# Fitting a nanobody to ribosomal protein uS17

A methionine on a β-strand, with valines nearby and charged residues around them, marks the binding site on uS17, a protein of the bacterial small ribosomal subunit. All structures and binding outcomes here are computed, not measured.

Target sequence: MAELQKDTSAATRGENLQRHSRKTRVGMVVSDKMQKTVVVSIERRVQHPVYGKMVRRTKKLKAHDEQNEAKTGDTVRIMETRPLSKDKRWRVVEIIERAR

Starting nanobody: QVQLQESGGGLVQAGGSLRLSCAGSGRTLLITITAWFRQAPGKEREFVSSITSSDGGTVYRDSVKGRFTIARDNAANAVYLQMNSLKPEDTAVYYCAALLFGEEGLYWGQGTQVTVSS

Folding the sequences together gives this model.
């Protein structure tokens, strides 16, 4: 796997499918109004800081969609990437289920 | 696993109102987002509205904003779509669907027909 990186140390260690660069999430697209960008609603299980039990929290993430293929209602997989803009650090890697 | 059952469809004159219900059973506590879709004959299915289980956030297709309202009733294990000011172009089979935490696909109901006459 070729990495488009500016840091030569990462490149010389070979393909780092690297647990740090491959965080993925699954969620529903809730907005597709921006050029090459969708908003994806995901849910995480997190530990409650006081009570210690696991609770669910919703988070909306901006994800890059180079071809504008994902539409509101689609279920997508997004993957963490280098920052592409101020608050866009994810990209769409798969449309799991098209709503249409 | 969840099962979803839509109800409340029917025939209504333009300008009228209908309220659709999506009743859930099974592992409904795992639902992260519930959405309404619709499909008119000969057309692709399209997103109408969604509601997020944990924070109640809503999304609407532009053509229904101001006319449709989605709401959740946790005690009844149901999601409702209040459709006001109906137009003939709202005629479709309406489906509810849910995404569950930890799953990659949607669970779909069987659909309910909404017909808006001129």
């Amino acid at each position: 796997m070729a990495e488009l990186q500016k840091d030569t140390s990462a490149a010389t260690r070979g393909e780092n499918l690297q647990r740090h660069s491959r965080k993925t999430r699954v969620g529903m697209v809730v907005s597709d109004k921006m050029q090459k960008t969708v908003v994806v609603s995901i849910e995480r299980r997190v530990q409650h800081p006081v009570y210690g039990k696991m609770v669910r929290r919703t988070k909306k993430l901006k994800a890059h969609d180079e071809q504008n293929e994902a539409k509101t209602g689609d279920t997508v997989r997004i993957m963490e990437t280098r920052p592409l803009s101020k608050d866009k650090r994810w990209r769409v890697v798969e449309i799991i289920e098209r709503a249409r | 696993q969840v099962q979803l059952q839509e109800s409340g469809g029917g025939l209504v004159q333009a300008g009228g109102s209908l309220r659709l219900s999506c009743a859930g059973s099974g592992r409904t506590l795992l639902i992260t987002i519930t959405a309404w879709f619709r499909q008119a004959p000969g057309k692709e299915r399209e997103f109408v509205s969604s509601i997020t289980s944990s924070d109640g956030g809503t999304v609407y297709r532009d053509s229904v904003k101001g006319r449709f309202t989605i709401a959740r009733d946790n005690a009844a294990n149901a999601v409702y779509l209040q459709m006001n000011s109906l137009k003939p172009e709202d005629t479709a089979v309406y489906y509810c669907a849910a995404l569950l935490f930890g799953e990659e696909g949607l669970y779909w109901g069987q659909g309910t027909q909404v017909t808006v006459s001129s």

Numbering is sequential along each chain, not by an antibody scheme. Each candidate makes swaps in the working design, the best nanobody so far.

## p.Ser50Thr and p.Leu106Gly

What happens when CDR2 gains a methyl group and CDR3 loses a side chain?

The pair is predicted to be very harmful. Binder Ser50 only grazes target Val30, whereas Leu106 rests against target Met28 and Glu97. Glycine cannot supply that packing, a plausible cost, though the candidate has no reliable placement to inspect.

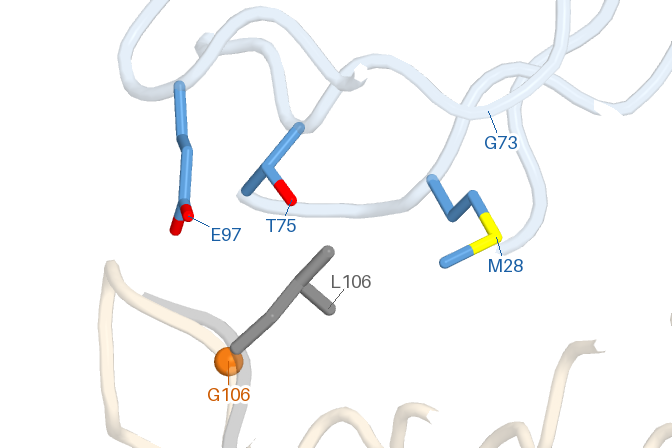
The p.Leu106Gly swap, laid onto the earlier pose, with the old side chain gray, the new residue orange, and target Met28 and Glu97 blue. Here and below, any dashes link polar atoms that lie close in one sampled model; the text counts only contacts that most of the models share.

## p.Thr32Asn and p.Phe101Gln

Do amides in CDR1 and CDR3 suit the target's charged patch?

This candidate is a much poorer predicted binder. Asn32 keeps threonine's contact with target Glu43. Phe101 lies against target Glu43, Arg44 and Arg45, while glutamine meets Glu43 and Arg56. Losing the ring's broad face may be the problem.

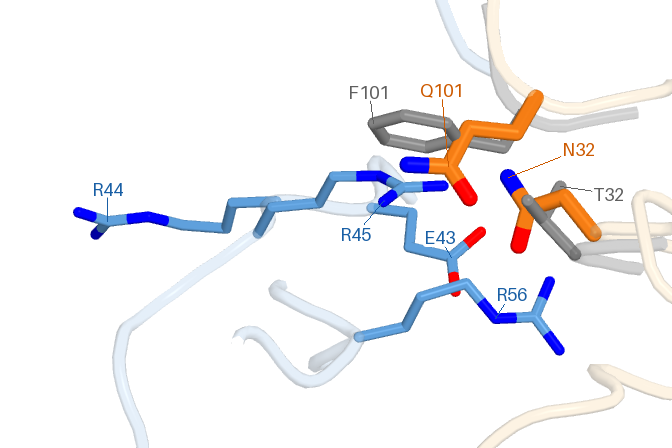
The p.Phe101Gln and p.Thr32Asn swaps beside target Glu43, Arg44, Arg45 and Arg56.

## p.Ile31Asp and p.Val59Gln

Can polar residues replace branched hydrophobic ones in CDR1 and CDR2?

Together they are expected to reduce affinity sharply. Gln59 still meets target Val30, and Asp31 touches target Arg56. However, the backbone hydrogen bonds from binder positions 29 and 31 to that arginine disappear, and no salt bridge replaces them.

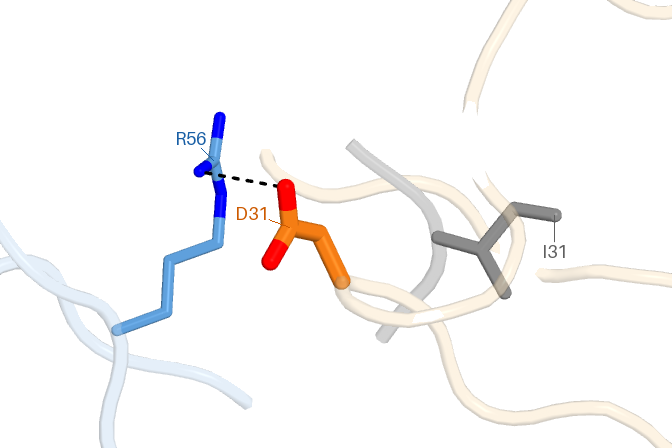
The p.Ile31Asp swap near target Arg56, with the old binder laid onto the new pose.

## p.Ser50Met and p.Leu99Ile

How does a longer CDR2 side chain fare alongside a shifted branch in CDR3?

Expect a far weaker binder. Ser50 sits near target Val30 and Leu99 against target Gly27, but their replacements cannot be located with confidence. Either could disturb the fit.

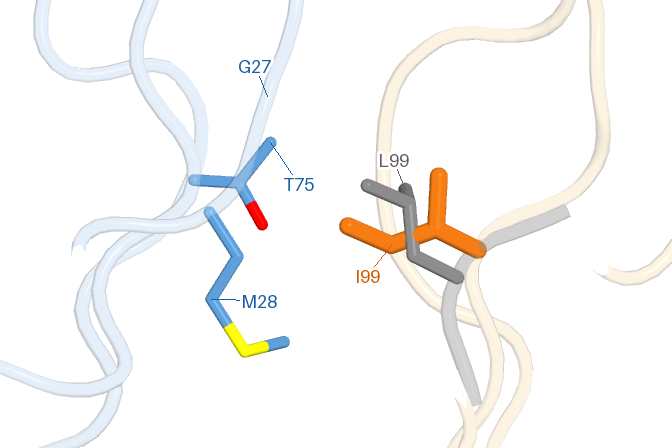
The p.Leu99Ile swap by target Gly27, Met28 and Thr75.

## p.Leu99Tyr

Does an aromatic ring suit this CDR3 position?

The swap alone is predicted to be very harmful, leaving no dependable pose. Because target Gly27 has no side chain, leucine probably fits close to the backbone, where a different shape may be hard to accommodate.

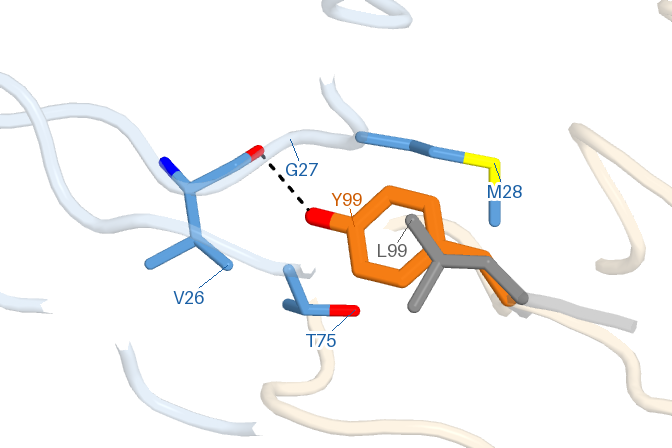
The p.Leu99Tyr swap near target Val26, Gly27 and Met28.

## p.Thr32Arg and p.Leu106Tyr

What do larger, hydrogen-bonding side chains bring to CDR1 and CDR3?

They are expected to reduce affinity. Arg32 adds hydrogen bonds to target Ser41, and Tyr106 bonds to the backbone of target Gly73. Meanwhile binder Ile31, Ala35 and Leu99 lose their respective interactions with target Arg56, Met28 and Gly27, which may outweigh the gains.

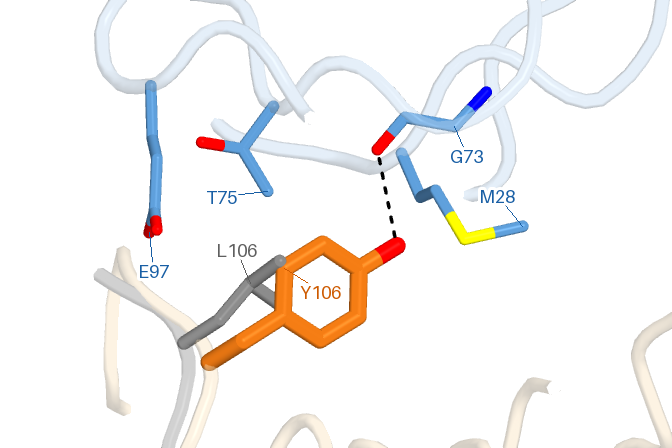
The p.Leu106Tyr swap among target Met28, Gly73, Thr75 and Glu97.

## p.Leu29Val and p.Ile33Val

What if two CDR1 residues shrink to valine?

The result is a far poorer predicted binder, with no trustworthy pose. In the working design, still the starting sequence, Leu29's backbone bonds to target Arg56 and Ile33 leans on target Met28. Trimming may loosen either attachment.

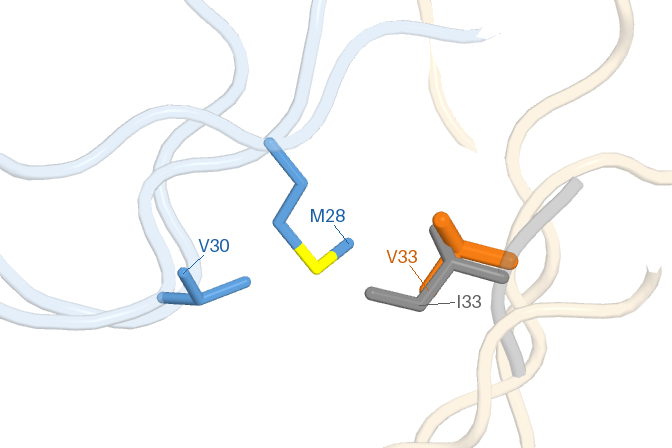
The p.Ile33Val swap beside target Met28 and Val30.

## p.Ser50Ile

How does isoleucine compare with serine in CDR2?

It is predicted to be helpful and joins the working design. Where serine merely brushes target Val30, isoleucine reaches Met28, probably filling out the hydrophobic center. Threonine and methionine came with other swaps, so their own effects here remain unknown.

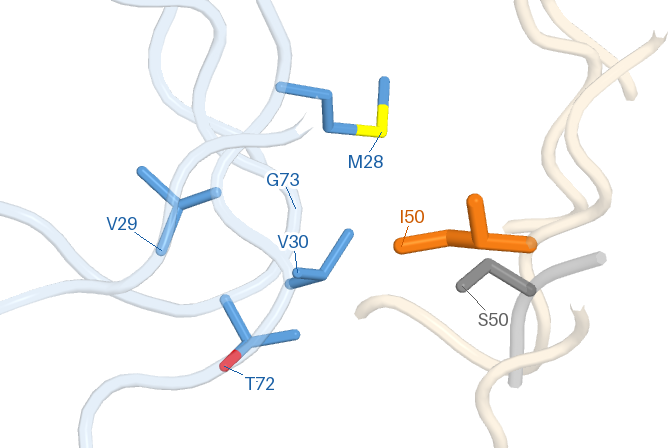
The p.Ser50Ile swap facing target Met28 and Val30.

## p.Phe101Tyr and p.Leu106Phe

Does CDR3 have a use for an extra hydroxyl and another ring?

This candidate is expected to be a much weaker binder. Phe101 contacts target Glu43 and Arg45, and Leu106 contacts Met28 and Glu97. Added bulk could upset either site, but the new arrangement is too uncertain to tell.

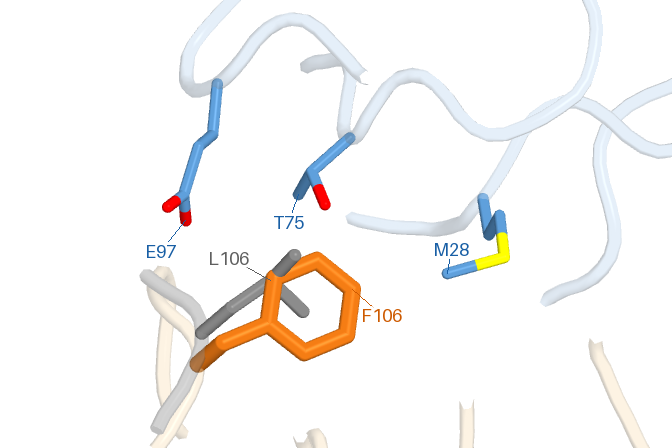
The p.Leu106Phe swap near target Met28, Thr75 and Glu97.

## p.Asp55Arg and p.Leu106Asp

What follows from reversing a CDR2 charge and adding an acid to CDR3?

A steep reduction in affinity is expected, and no clear pose emerges. The swaps replace residues touching target Thr58, Met28 and Glu97. Asp106 would bring negative charge near that glutamate, so repulsion is a reasonable guess.

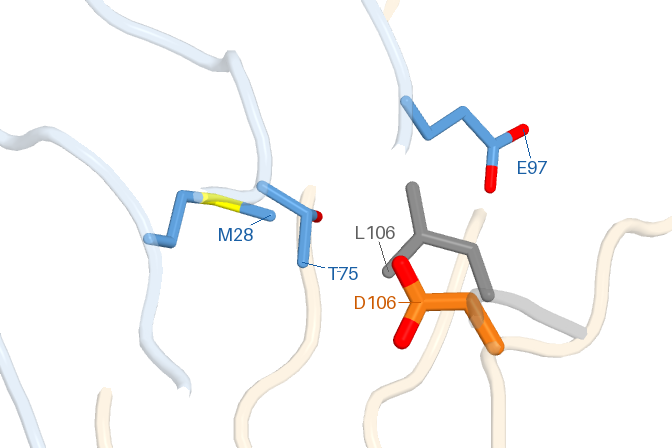
The p.Leu106Asp swap, laid onto the earlier pose, by target Met28 and Glu97.

## p.Thr32Asp

How does a lone acidic swap fare in CDR1?

It is predicted to be very harmful. Threonine sits against target Glu43, whereas aspartate hardly reaches it, perhaps because like charges repel in this arrangement. Binder Asp55 and Phe101 also lose their packing against target Thr58 and Arg45, respectively.

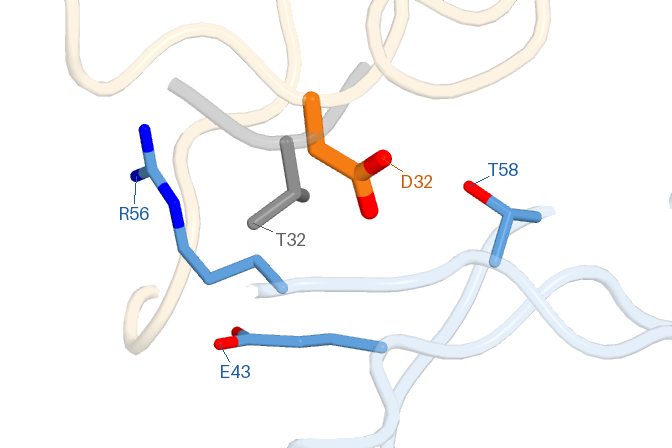
The p.Thr32Asp swap near target Glu43, Arg56 and Thr58.

## p.Thr52Pro and p.Leu106Arg

What about proline in CDR2 with arginine in CDR3?

The pair is expected to enhance affinity and is carried forward. Arg106 gives up leucine's contact with target Met28 but keeps the backbone bond to Glu97. It adds a salt bridge to that glutamate and hydrogen bonds to target Thr75 and the backbones of Gly73 and Arg98. Pro52 settles against target Thr58, which threonine only skims. Arginine's reach and charge offer the likelier explanation, though neither swap is tested alone.

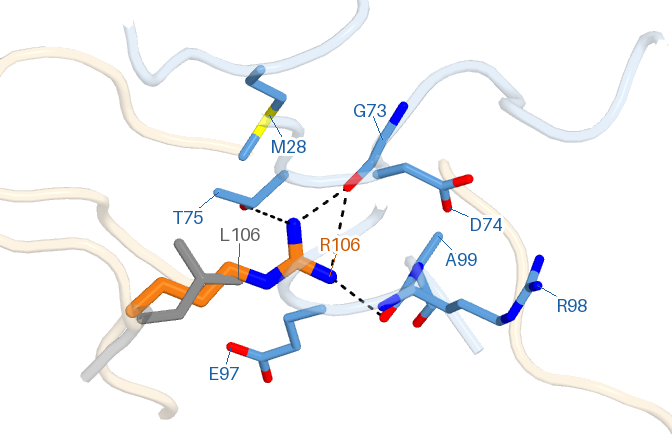
The p.Leu106Arg swap among target Gly73, Thr75, Glu97 and Arg98.

## p.Thr32Asp and p.Ser54Gly

How does the CDR1 aspartate behave now, accompanied by glycine in CDR2?

This candidate is a better predicted binder and becomes the working design. Asp32 stays against target Glu43 and forms a salt bridge with target Arg45. Gly54 trades serine's hydrogen bonds to target Thr58 for a backbone bond to Glu43, while binder Ile33 gains contact with target Ser41 and Glu43. Glycine's flexibility, or the preceding swaps, may let aspartate find the positive partner it lacks when tried alone.

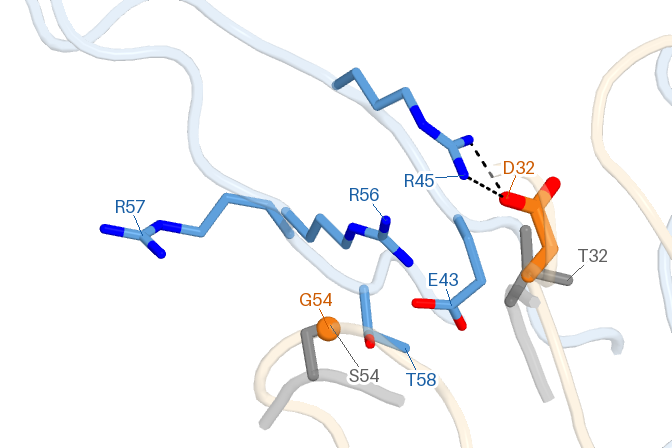
The p.Ser54Gly and p.Thr32Asp swaps by target Glu43, Arg45 and Thr58.

## p.Asp32Thr and p.Ile50Ser

What does restoring two starting residues do?

It is predicted to be harmful. Thr32 lacks the salt bridge to target Arg45, and Ser50 gives up isoleucine's packing against target Met28 and Val30. Both losses probably contribute.

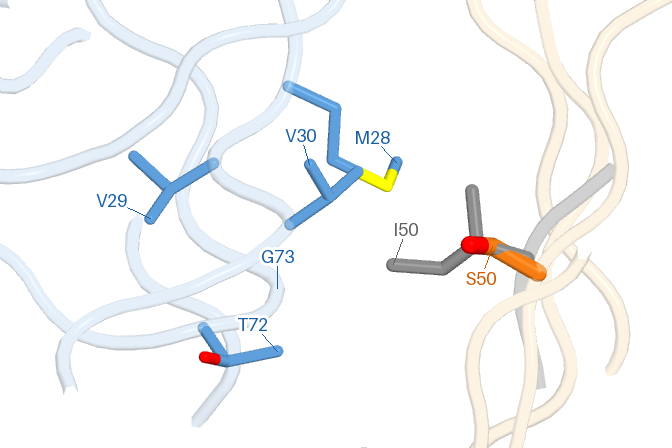
The p.Ile50Ser swap opposite target Met28 and Val30.

## p.Ile31Val and p.Gly57Leu

Suppose CDR1 loses a carbon while CDR2 gains a side chain: how does binding respond?

A much weaker binder is expected. Leu57, like glycine, scarcely meets target Lys60. Binder positions 29 and 31 lose their backbone bonds to target Arg56, and Leu29 its bond to target Arg45, suggesting that CDR1 shifts.

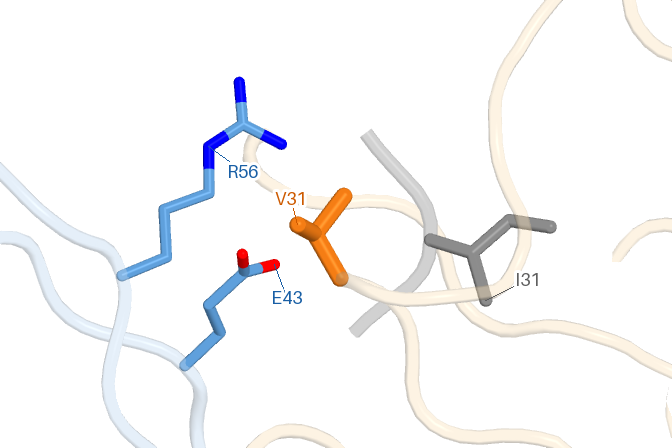
The p.Ile31Val swap near target Glu43 and Arg56, with the old binder laid onto the new pose.

## p.Asp32Ala and p.Ser53Thr

How do alanine in CDR1 and threonine in CDR2 combine?

They are expected to reduce affinity greatly. Ser53 rests on target Arg56, whereas Thr53 hydrogen-bonds to Glu43 and Thr58. But Ala32 loses the salt bridge and holds no lasting contact, and binder Leu29 and Ile31 lose their backbone bonds to the target. The CDR2 gains apparently cannot compensate.

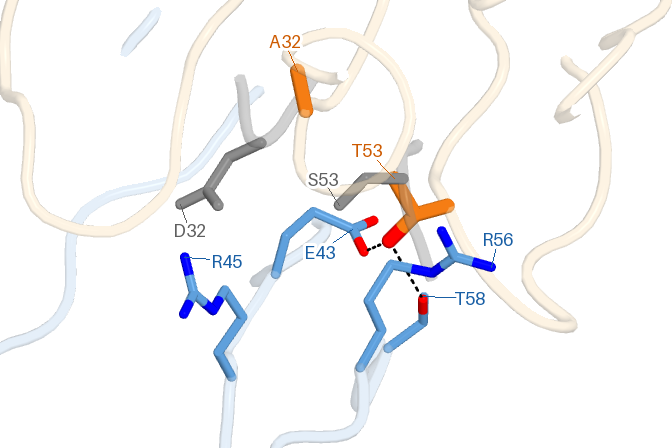
The p.Ser53Thr and p.Asp32Ala swaps among target Glu43, Arg45, Arg56 and Thr58.

## p.Asp32Thr and p.Pro52Asn

Do neutral polar residues suit these CDR1 and CDR2 positions?

The candidate is a far poorer predicted binder. Asn52 exchanges proline's contact with target Glu43 for one with Thr58 and a hydrogen bond to Ser41. Thr32 forfeits the salt bridge, and binder Ile33 leaves target Ser41 and Glu43, plausibly a greater cost.

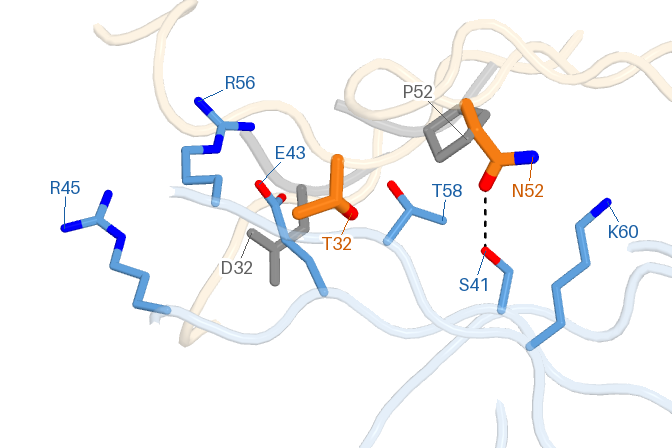
The p.Pro52Asn and p.Asp32Thr swaps near target Ser41, Glu43, Arg45 and Thr58.

## p.Ile31Val and p.Arg106Asn

What comes of shorter side chains in CDR1 and CDR3?

The pair is predicted to be harmful. Asn106 retains hydrogen bonds to target Thr75 and Glu97, but lacks arginine's salt bridge and its reach to Gly73 and Arg98. Val31 again lacks the backbone bond to target Arg56, so either swap could be responsible.

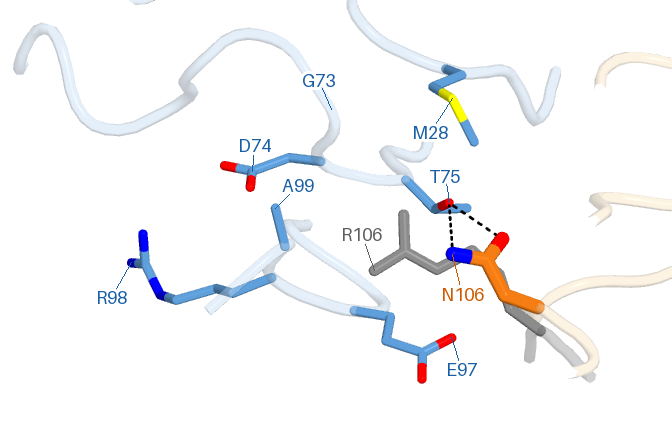
The p.Arg106Asn swap beside target Gly73, Thr75, Glu97 and Arg98.

## p.Thr32Asp, p.Ser50Ile, p.Thr52Pro, p.Ser54Gly and p.Leu106Arg

The best design overall carries these five swaps. Its interface is confidently modelled, and it is expected to be a much stronger binder than the start.

Final sequence: QVQLQESGGGLVQAGGSLRLSCAGSGRTLLIDITAWFRQAPGKEREFVSIIPSGDGGTVYRDSVKGRFTIARDNAANAVYLQMNSLKPEDTAVYYCAALLFGEEGRYWGQGTQVTVSS

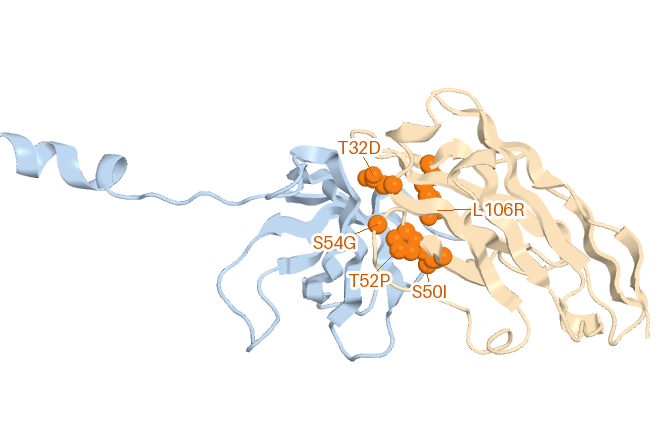
The final complex, with the target pale blue, the binder pale orange and the changed side chains as orange spheres.

At the center, the predictions favor hydrophobic cover for target Met28 and Val30 from binder Ile33, Ala35, Ile50 and Val59, with Leu99 against target Gly27. Around it, they favor complementary charges: arginine at binder position 106 for target Glu97, and aspartate at 32, provided the loops let it reach target Arg45, as they do in the design with Pro52 and Gly54.

They also favor keeping binder Phe101 against target Arg45 and preserving the CDR1 backbone bonds to target Arg45 and Arg56. They argue against tyrosine at binder position 99, an acid without a positive partner near target Glu43 or, less certainly, Glu97, and new hydrogen bonds gained at the expense of those CDR1 anchors.